The binder, an antibody Fv, covers a helical face and an adjoining loop of the ACB domain-containing protein from Oopsacas minuta. This surface mixes aromatic and basic side chains, with exposed hydrophobic ones along the loop.

Target: MATAGDLAANFQKAADFIRSLPPEGSIQPSQELKLKYYSHYKQATIGKCDMPRPGMLDFTGKAKWDAWNALGDMSKDVAMREYIKIMVASMSENEKTPASEALLKELSEFLKV

Starting design: VH: QVQLVQSGAEVKKPGSSVKVSCKASGGTDIFGSFSWVRQAPGQGLEWMGSIDPALGMLNYAQKFQGRVTITADESTSTAYMELSSLRSEDTAVYYCAREEDGTDPHWGQGTLVTVSS VL: DIQMTQSPSSVSASVGDRVTITCRASQGDADDLNWYQQKPGKAPKLLIYAASTLQSGVPSRFSGSGSGTDFTLTISSLQPEDFATYYCQQLITTSTFGQGTKVEIK

Modelled complex:
Amino acid sequence: MATAGDLAANFQKAADFIRSLPPEGSIQPSQELKLKYYSHYKQATIGKCDMPRPGMLDFTGKAKWDAWNALGDMSKDVAMREYIKIMVASMSENEKTPASEALLKELSEFLKV
Amino acid sequence: QVQLVQSGAEVKKPGSSVKVSCKASGGTDIFGSFSWVRQAPGQGLEWMGSIDPALGMLNYAQKFQGRVTITADESTSTAYMELSSLRSEDTAVYYCAREEDGTDPHWGQGTLVTVSS
Amino acid sequence: DIQMTQSPSSVSASVGDRVTITCRASQGDADDLNWYQQKPGKAPKLLIYAASTLQSGVPSRFSGSGSGTDFTLTISSLQPEDFATYYCQQLITTSTFGQGTKVEIK
């Protein structure tokens, strides 16, 4: 296992990569997968969902809350690691640019999956 | 404080299209959603659709299916609503609204679209 | 899409009156119902979400109740600033507003 600093750094690399995806790319995650990225990101950065269930304007706010709240007491460190695992598993089946392949290799070695 | 600024009023001919923009500023949550609601003069509120740009979750009211297109640009925190094949009954004030995690929903100032021959 | 029927379409009331507005969904059993207040020329303001949860900063004279298909907004003691139009909104996979209820000064 790497140090705590390596975990946070690798989490940020994974999150930055997901945010950089073009909105109409062949590697766009499914809506279910996007909710997994959202929930683990919120858990990793804020921690336990402690807000009342929203959804004030449309259904998407409720789906986001439900996904985050379902992670319960998951620690920030575990959420960071799970985010990286989800990203590596999902992207390994799709994108093959030199940059994305290098990142996937780096994160896979960090995970020791 | 999140602030929503919509594009200016427009006058359109029947059969044309309109695209209204809604720029969010002051927010920090990339996972916020945008909704579009319109109101014809003297009439009630009509939900048109919503988009969560980060999740790519998009929903339209059945009444507008096929005529409305809602898009967003995450890099500028701007949502767009385009309504095609305009008719006189599409004359309305078009509102955008944005919900971010842990904040009250915020509404734009509204954009009057007038459809006249 | 689910249809929302509000009643009454208008109510004429005095300051201090108790005002009750109802909203009926054509189907469903979700508690995902919102109430909004709108004054002329202004964007709607959220009062209540999830049928009964009061939005932050909304006076406690406003309350919501109901579940399934029947929902109620109550203003326990009407104030001058409460003269407005009120809308319910249901939220499942899409959203629908009720037709509105105008609360006017008697």

Binder residues are marked HC (heavy chain) or LC (light chain), and unmarked residues belong to the target. Numbering is sequential along each chain. Nothing here is measured: all structures and effects on binding come from structure prediction. Each mutant is compared with the parent sequence, the best design so far.

## Mutant 1

Problem: What does HC L55→Q + HC A97→R do?

Solution: Predicted affinity decreases. In CDR-H2, HC L55 lies against K34, L35 and K64, while HC A97 touches L57. Polar replacements may spoil this packing, but the mutant cannot be placed reliably.

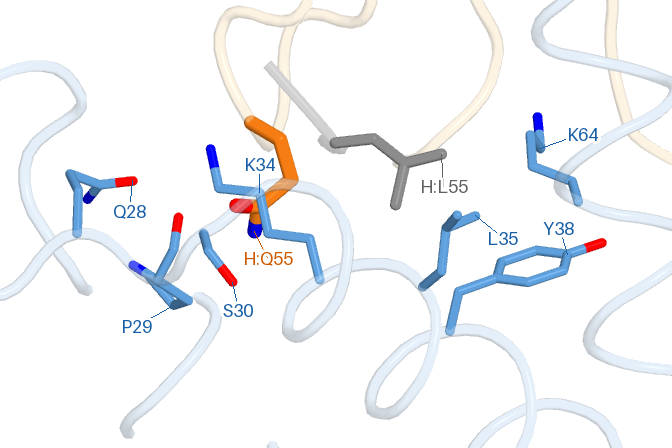
HC L55→Q overlaid on the parent pose near K34, L35 and K64, with the old side chain gray, the new orange and target residues blue. Each close-up shows one of several predicted models, with close polar atoms joined by dashes; the description keeps to bonds found in a majority of the models.

## Mutant 2

Problem: How does HC D29→K + HC P105→N fare?

Solution: The calculation disfavors it. HC D29 only grazes K42, whereas HC P105 in CDR-H3 rests on M56 and L57. Losing that nonpolar contact may matter, though the new arrangement is uncertain.

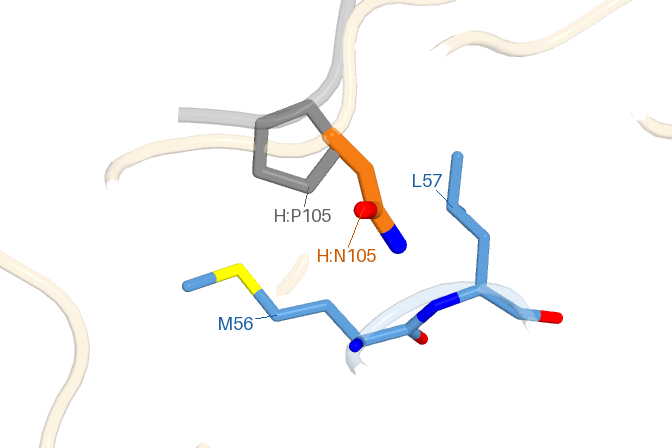
HC P105→N overlaid on the parent pose beside M56 and L57.

## Mutant 3

Problem: What follows from HC S35→R + LC T93→S?

Solution: The mutant is predicted to bind more weakly. HC S35 brushes L57 and D58, and LC T93 brushes F59. No dependable complex emerges; arginine may be too bulky here.

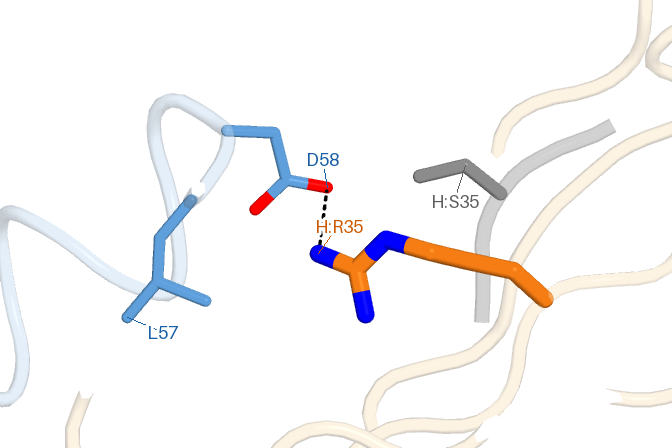
HC S35→R beside L57 and D58.

## Mutant 4

Problem: How does HC G56→Q + HC E99→I compare?

Solution: Predicted affinity is about unchanged, and the parent sequence stays. HC I99 packs against L57, giving up glutamate's hydrogen bonds to the loop backbone but removing a negative charge near D58. These effects may cancel. HC Q56 reaches P23.

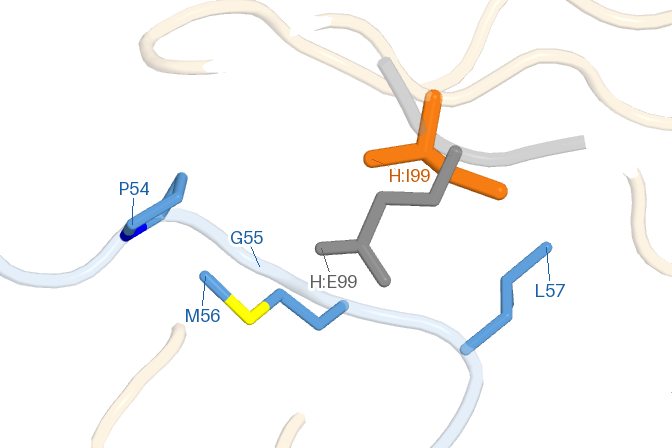
HC E99→I beside G55, M56 and L57.

## Mutant 5

Problem: What is the effect of HC S50→P + HC L55→R?

Solution: The modelled interface deteriorates. Proline cannot keep serine's hydrogen bond to D58, and arginine brings positive charge toward K34 and K64. Either could hurt, but no trustworthy structure shows which.

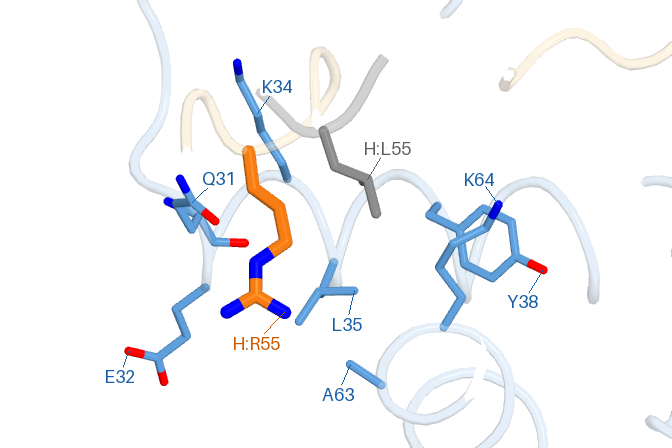
HC L55→R overlaid on the parent pose near K34, L35 and K64.

## Mutant 6

Problem: What happens with HC D52→N + HC R98→K?

Solution: A weaker binder is expected. Neutral asparagine cannot form the salt bridge joining HC D52 to K64, while HC R98 hardly meets L57. With the mutant's placement unresolved, the cause remains open.

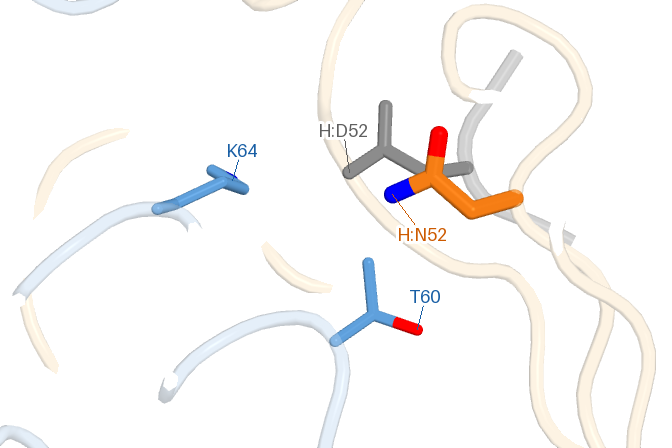
HC D52→N beside T60 and K64.

## Mutant 7

Problem: Where does HC F31→R + HC D52→K lead?

Solution: Predicted affinity falls. The CDR-H1 ring that lies against Y38 and Y41 is removed, and two positive charges arrive near K64. Repulsion is plausible, although the geometry is unreliable.

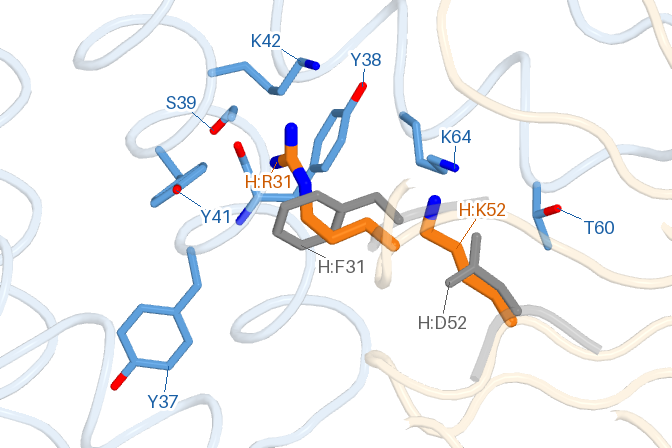
HC F31→R + HC D52→K overlaid on the parent pose near Y38, Y41 and K64.

## Mutant 8

Problem: What about HC F31→W + HC M57→D?

Solution: This pair is disfavored by the calculation, which finds no convincing placement. Tryptophan may crowd Y38 and Y41, or aspartate may fail to replace methionine's packing against Q31 and T60.

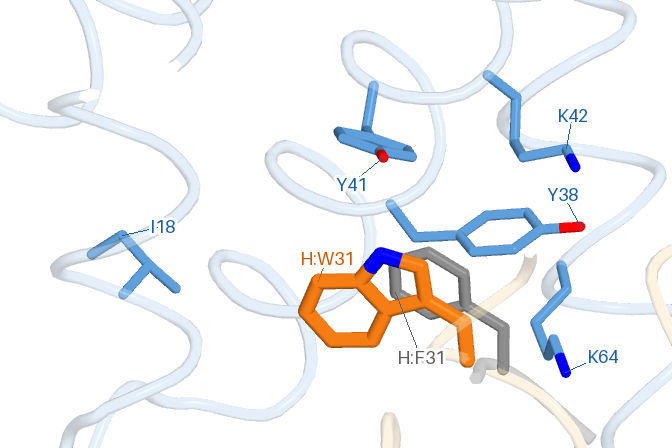
HC F31→W beside Y38 and Y41.

## Mutant 9

Problem: How does HC S33→N + HC S50→G turn out?

Solution: Binding is predicted to weaken. HC S33 skims D58, T60 and K64, and HC S50 hydrogen-bonds to D58. Glycine lacks the necessary hydroxyl, a possible cause, but the new contacts are undetermined.

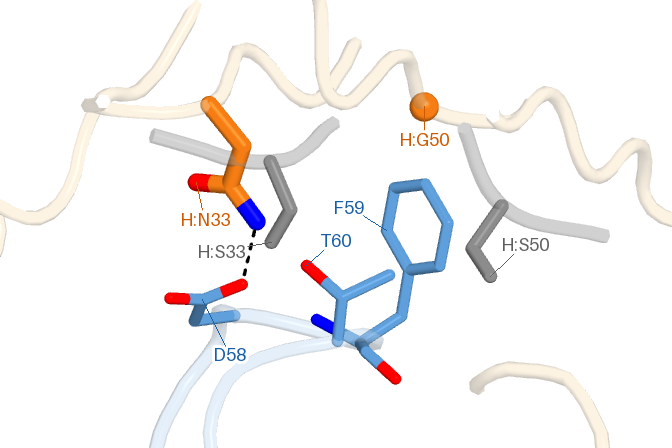
HC S33→N + HC S50→G near D58, F59 and T60.

## Mutant 10

Problem: What does HC G102→F + LC S95→V do?

Solution: The mutant is predicted to bind far more tightly and becomes the parent sequence. Where glycine scarcely reaches M51, HC F102 in CDR-H3 nestles among M51, P54, M56, K64, W65 and W68. In CDR-L3, LC V95 meets D58 and F59, where serine has no lasting contact. Both mutations probably bury nonpolar surface, and their contributions cannot be separated.

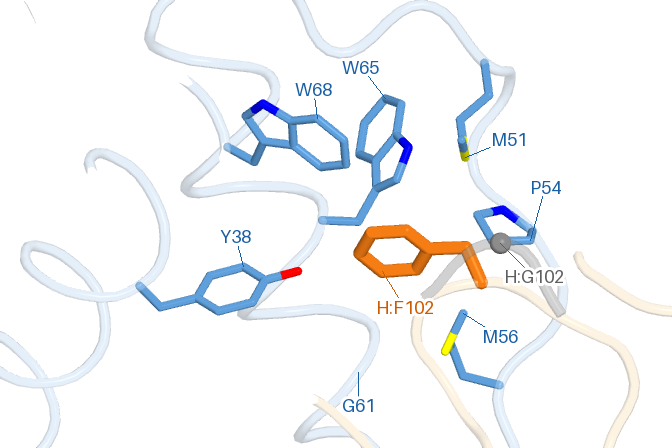
HC G102→F with M51, P54, W65 and W68.

## Mutant 11

Problem: How does HC D52→V + HC D101→E fare?

Solution: The modelled interface improves, and both mutations are kept. HC V52 trades the K64 salt bridge for packing against T60, so that bridge appears dispensable here. HC E101 retains the Y38 hydrogen bond and K42 salt bridge but loses K64. New hydrogen bonds elsewhere, to Q31, D58 and K64, may outweigh the losses.

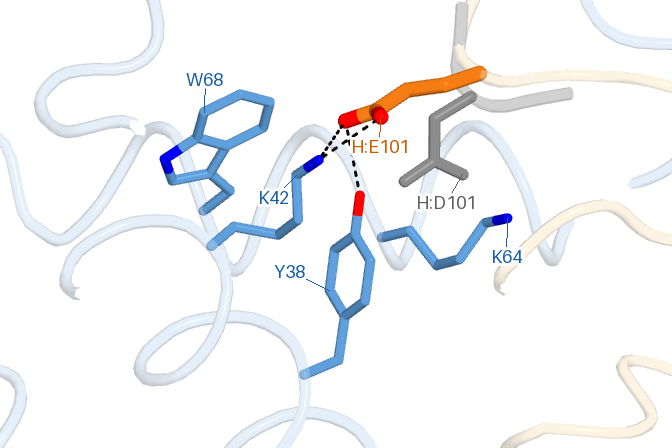
HC D101→E near Y38, K42 and K64.

## Mutant 12

Problem: What follows from HC F102→P + LC L91→H?

Solution: Predicted affinity decreases. Proline loses the ring's contacts with P54, W65 and W68 and only grazes M51. LC H91 exchanges D58 for G55, M56 and F59, while HC S35 and HC S50 lose their hydrogen bonds to D58. Either disturbance could be responsible.

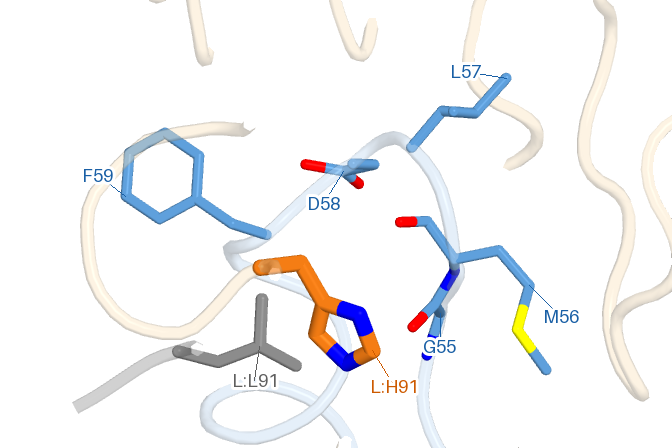
LC L91→H beside G55, M56, D58 and F59.

## Mutant 13

Problem: How does HC F102→L + LC N34→Y compare?

Solution: It is expected to be a weaker binder. Leucine reaches P54, K64 and W65 but misses M51 and W68, suggesting it is too small. However, LC Y34 also shifts a backbone hydrogen bond from M56 to G55, and the same bonds to D58 disappear.

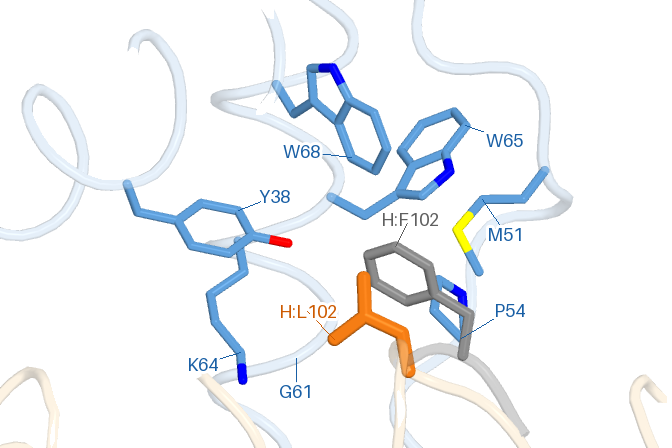
HC F102→L with M51, P54, W65 and W68.

## Mutant 14

Problem: What happens with HC I30→E + HC S35→I?

Solution: The calculation favors these CDR-H1 mutations, and both enter the parent sequence. HC E30 turns a glancing contact with R19 into a salt bridge. HC I35 gives up serine's hydrogen bond to D58 but packs against both L57 and D58, and HC E99 no longer sits near D58's like charge. Charge pairing and fuller packing may both contribute.

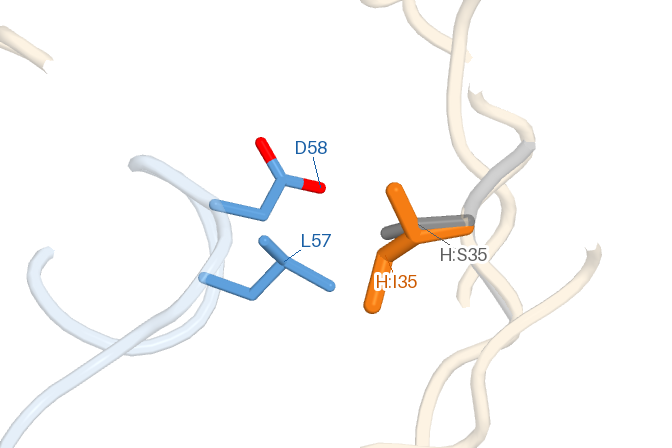
HC S35→I beside L57 and D58.

## Mutant 15

Problem: What is the effect of HC I35→H + HC S50→R?

Solution: The mutant is predicted to bind more weakly. Histidine still touches L57 and D58, and arginine gains a D58 salt bridge and a T60 hydrogen bond. The contacts do not readily explain the result, though HC E99 again approaches D58.

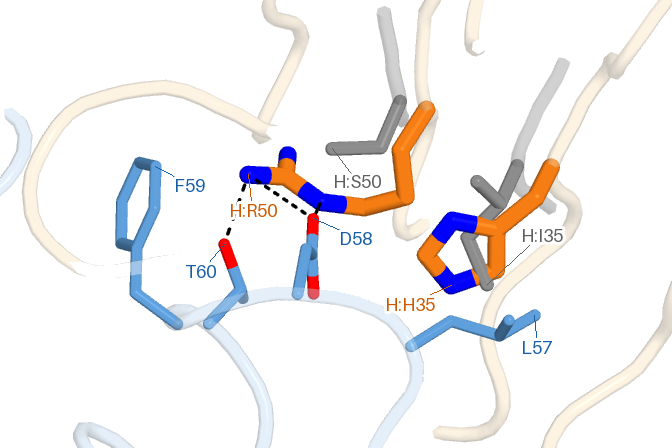
HC I35→H + HC S50→R near L57, D58 and T60.

## Mutant 16

Problem: Where does HC E101→N + LC V95→N lead?

Solution: Predicted affinity holds roughly steady, and neither mutation is kept. HC N101 forfeits Y38 and the salt bridges to K42 and K64, both present in this parent sequence. LC N95 adds hydrogen bonds to D58 and the F59 backbone, perhaps compensating.

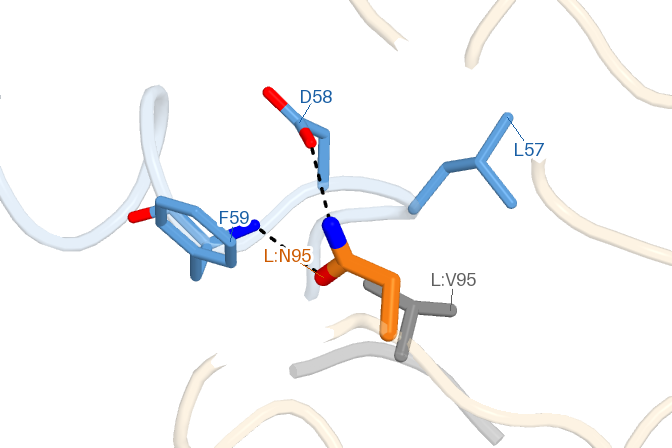
LC V95→N beside D58 and F59.

## Mutant 17

Problem: What about HC M57→N + LC Y49→L?

Solution: The modelled interface deteriorates sharply. HC M57 lies along Q31, K34 and L35, a helix that the shorter, polar asparagine hardly reaches. In the framework, LC L49 keeps G55 but loses tyrosine's contact with P54. Reduced packing at both sites is a likely cause.

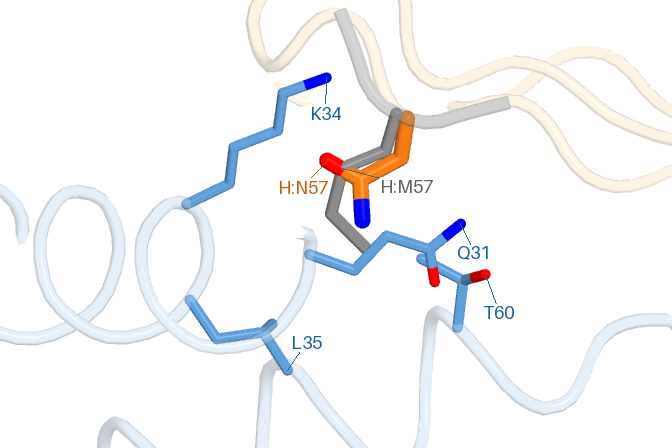
HC M57→N near Q31, K34 and L35.

## Mutant 18

Problem: How does HC S50→L + HC A97→P turn out?

Solution: A weaker binder is expected. Proline makes closer contact with L57, but leucine presses against charged D58 without serine's hydrogen bond. HC S33 supplies a substitute, yet hydrogen bonds to Q31 and Y38 vanish, which may tip the balance.

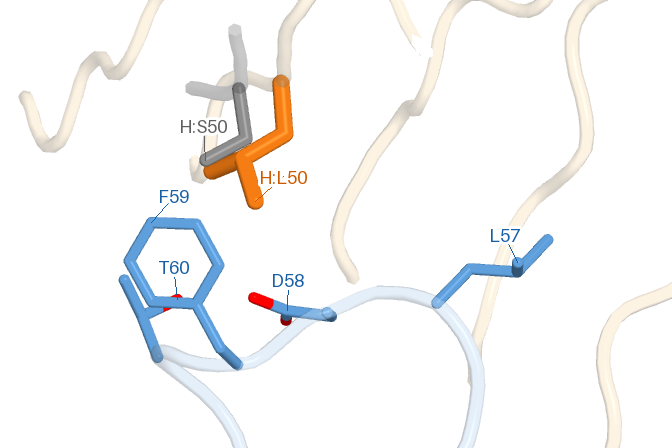
HC S50→L beside D58 and T60.

## What the target wants

The best design is mutant 14, predicted to bind far more tightly than the start. It carries HC I30→E + HC S35→I + HC D52→V + HC D101→E + HC G102→F + LC S95→V.

Final design: VH: QVQLVQSGAEVKKPGSSVKVSCKASGGTDEFGSFIWVRQAPGQGLEWMGSIVPALGMLNYAQKFQGRVTITADESTSTAYMELSSLRSEDTAVYYCAREEEFTDPHWGQGTLVTVSS VL: DIQMTQSPSSVSASVGDRVTITCRASQGDADDLNWYQQKPGKAPKLLIYAASTLQSGVPSRFSGSGSGTDFTLTISSLQPEDFATYYCQQLITTVTFGQGTKVEIK

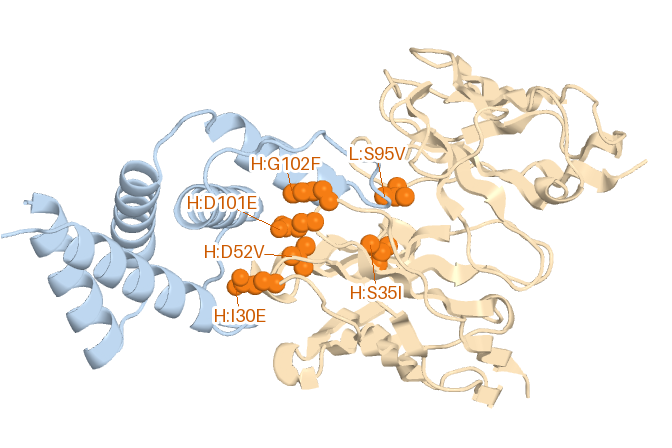
The final complex, with the target pale blue, the binder pale orange and mutated side chains as orange spheres.

Because every mutation comes paired, preferences at single positions are inferences. The predictions favor an aromatic ring at HC 102 against M51, P54, W65 and W68, and nonpolar packing along the helices from HC F31, HC L55 and HC M57. Around the loop from L57 to T60, they favor branched hydrophobic residues at HC 35, HC 52 and LC 95, although asparagine may also serve at the last. HC S50 offers D58 a small hydrogen-bond donor, and every mutant replacing it is disfavored.

Acidic side chains appear to suit the target's basic ones: HC E30 faces R19, HC E101 faces K42 and K64, and LC D32 faces R53 and K62. The predictions argue against adding positive charge near K34 and K64, placing arginine beside D58, or shrinking the side chains at HC 57 and HC 102.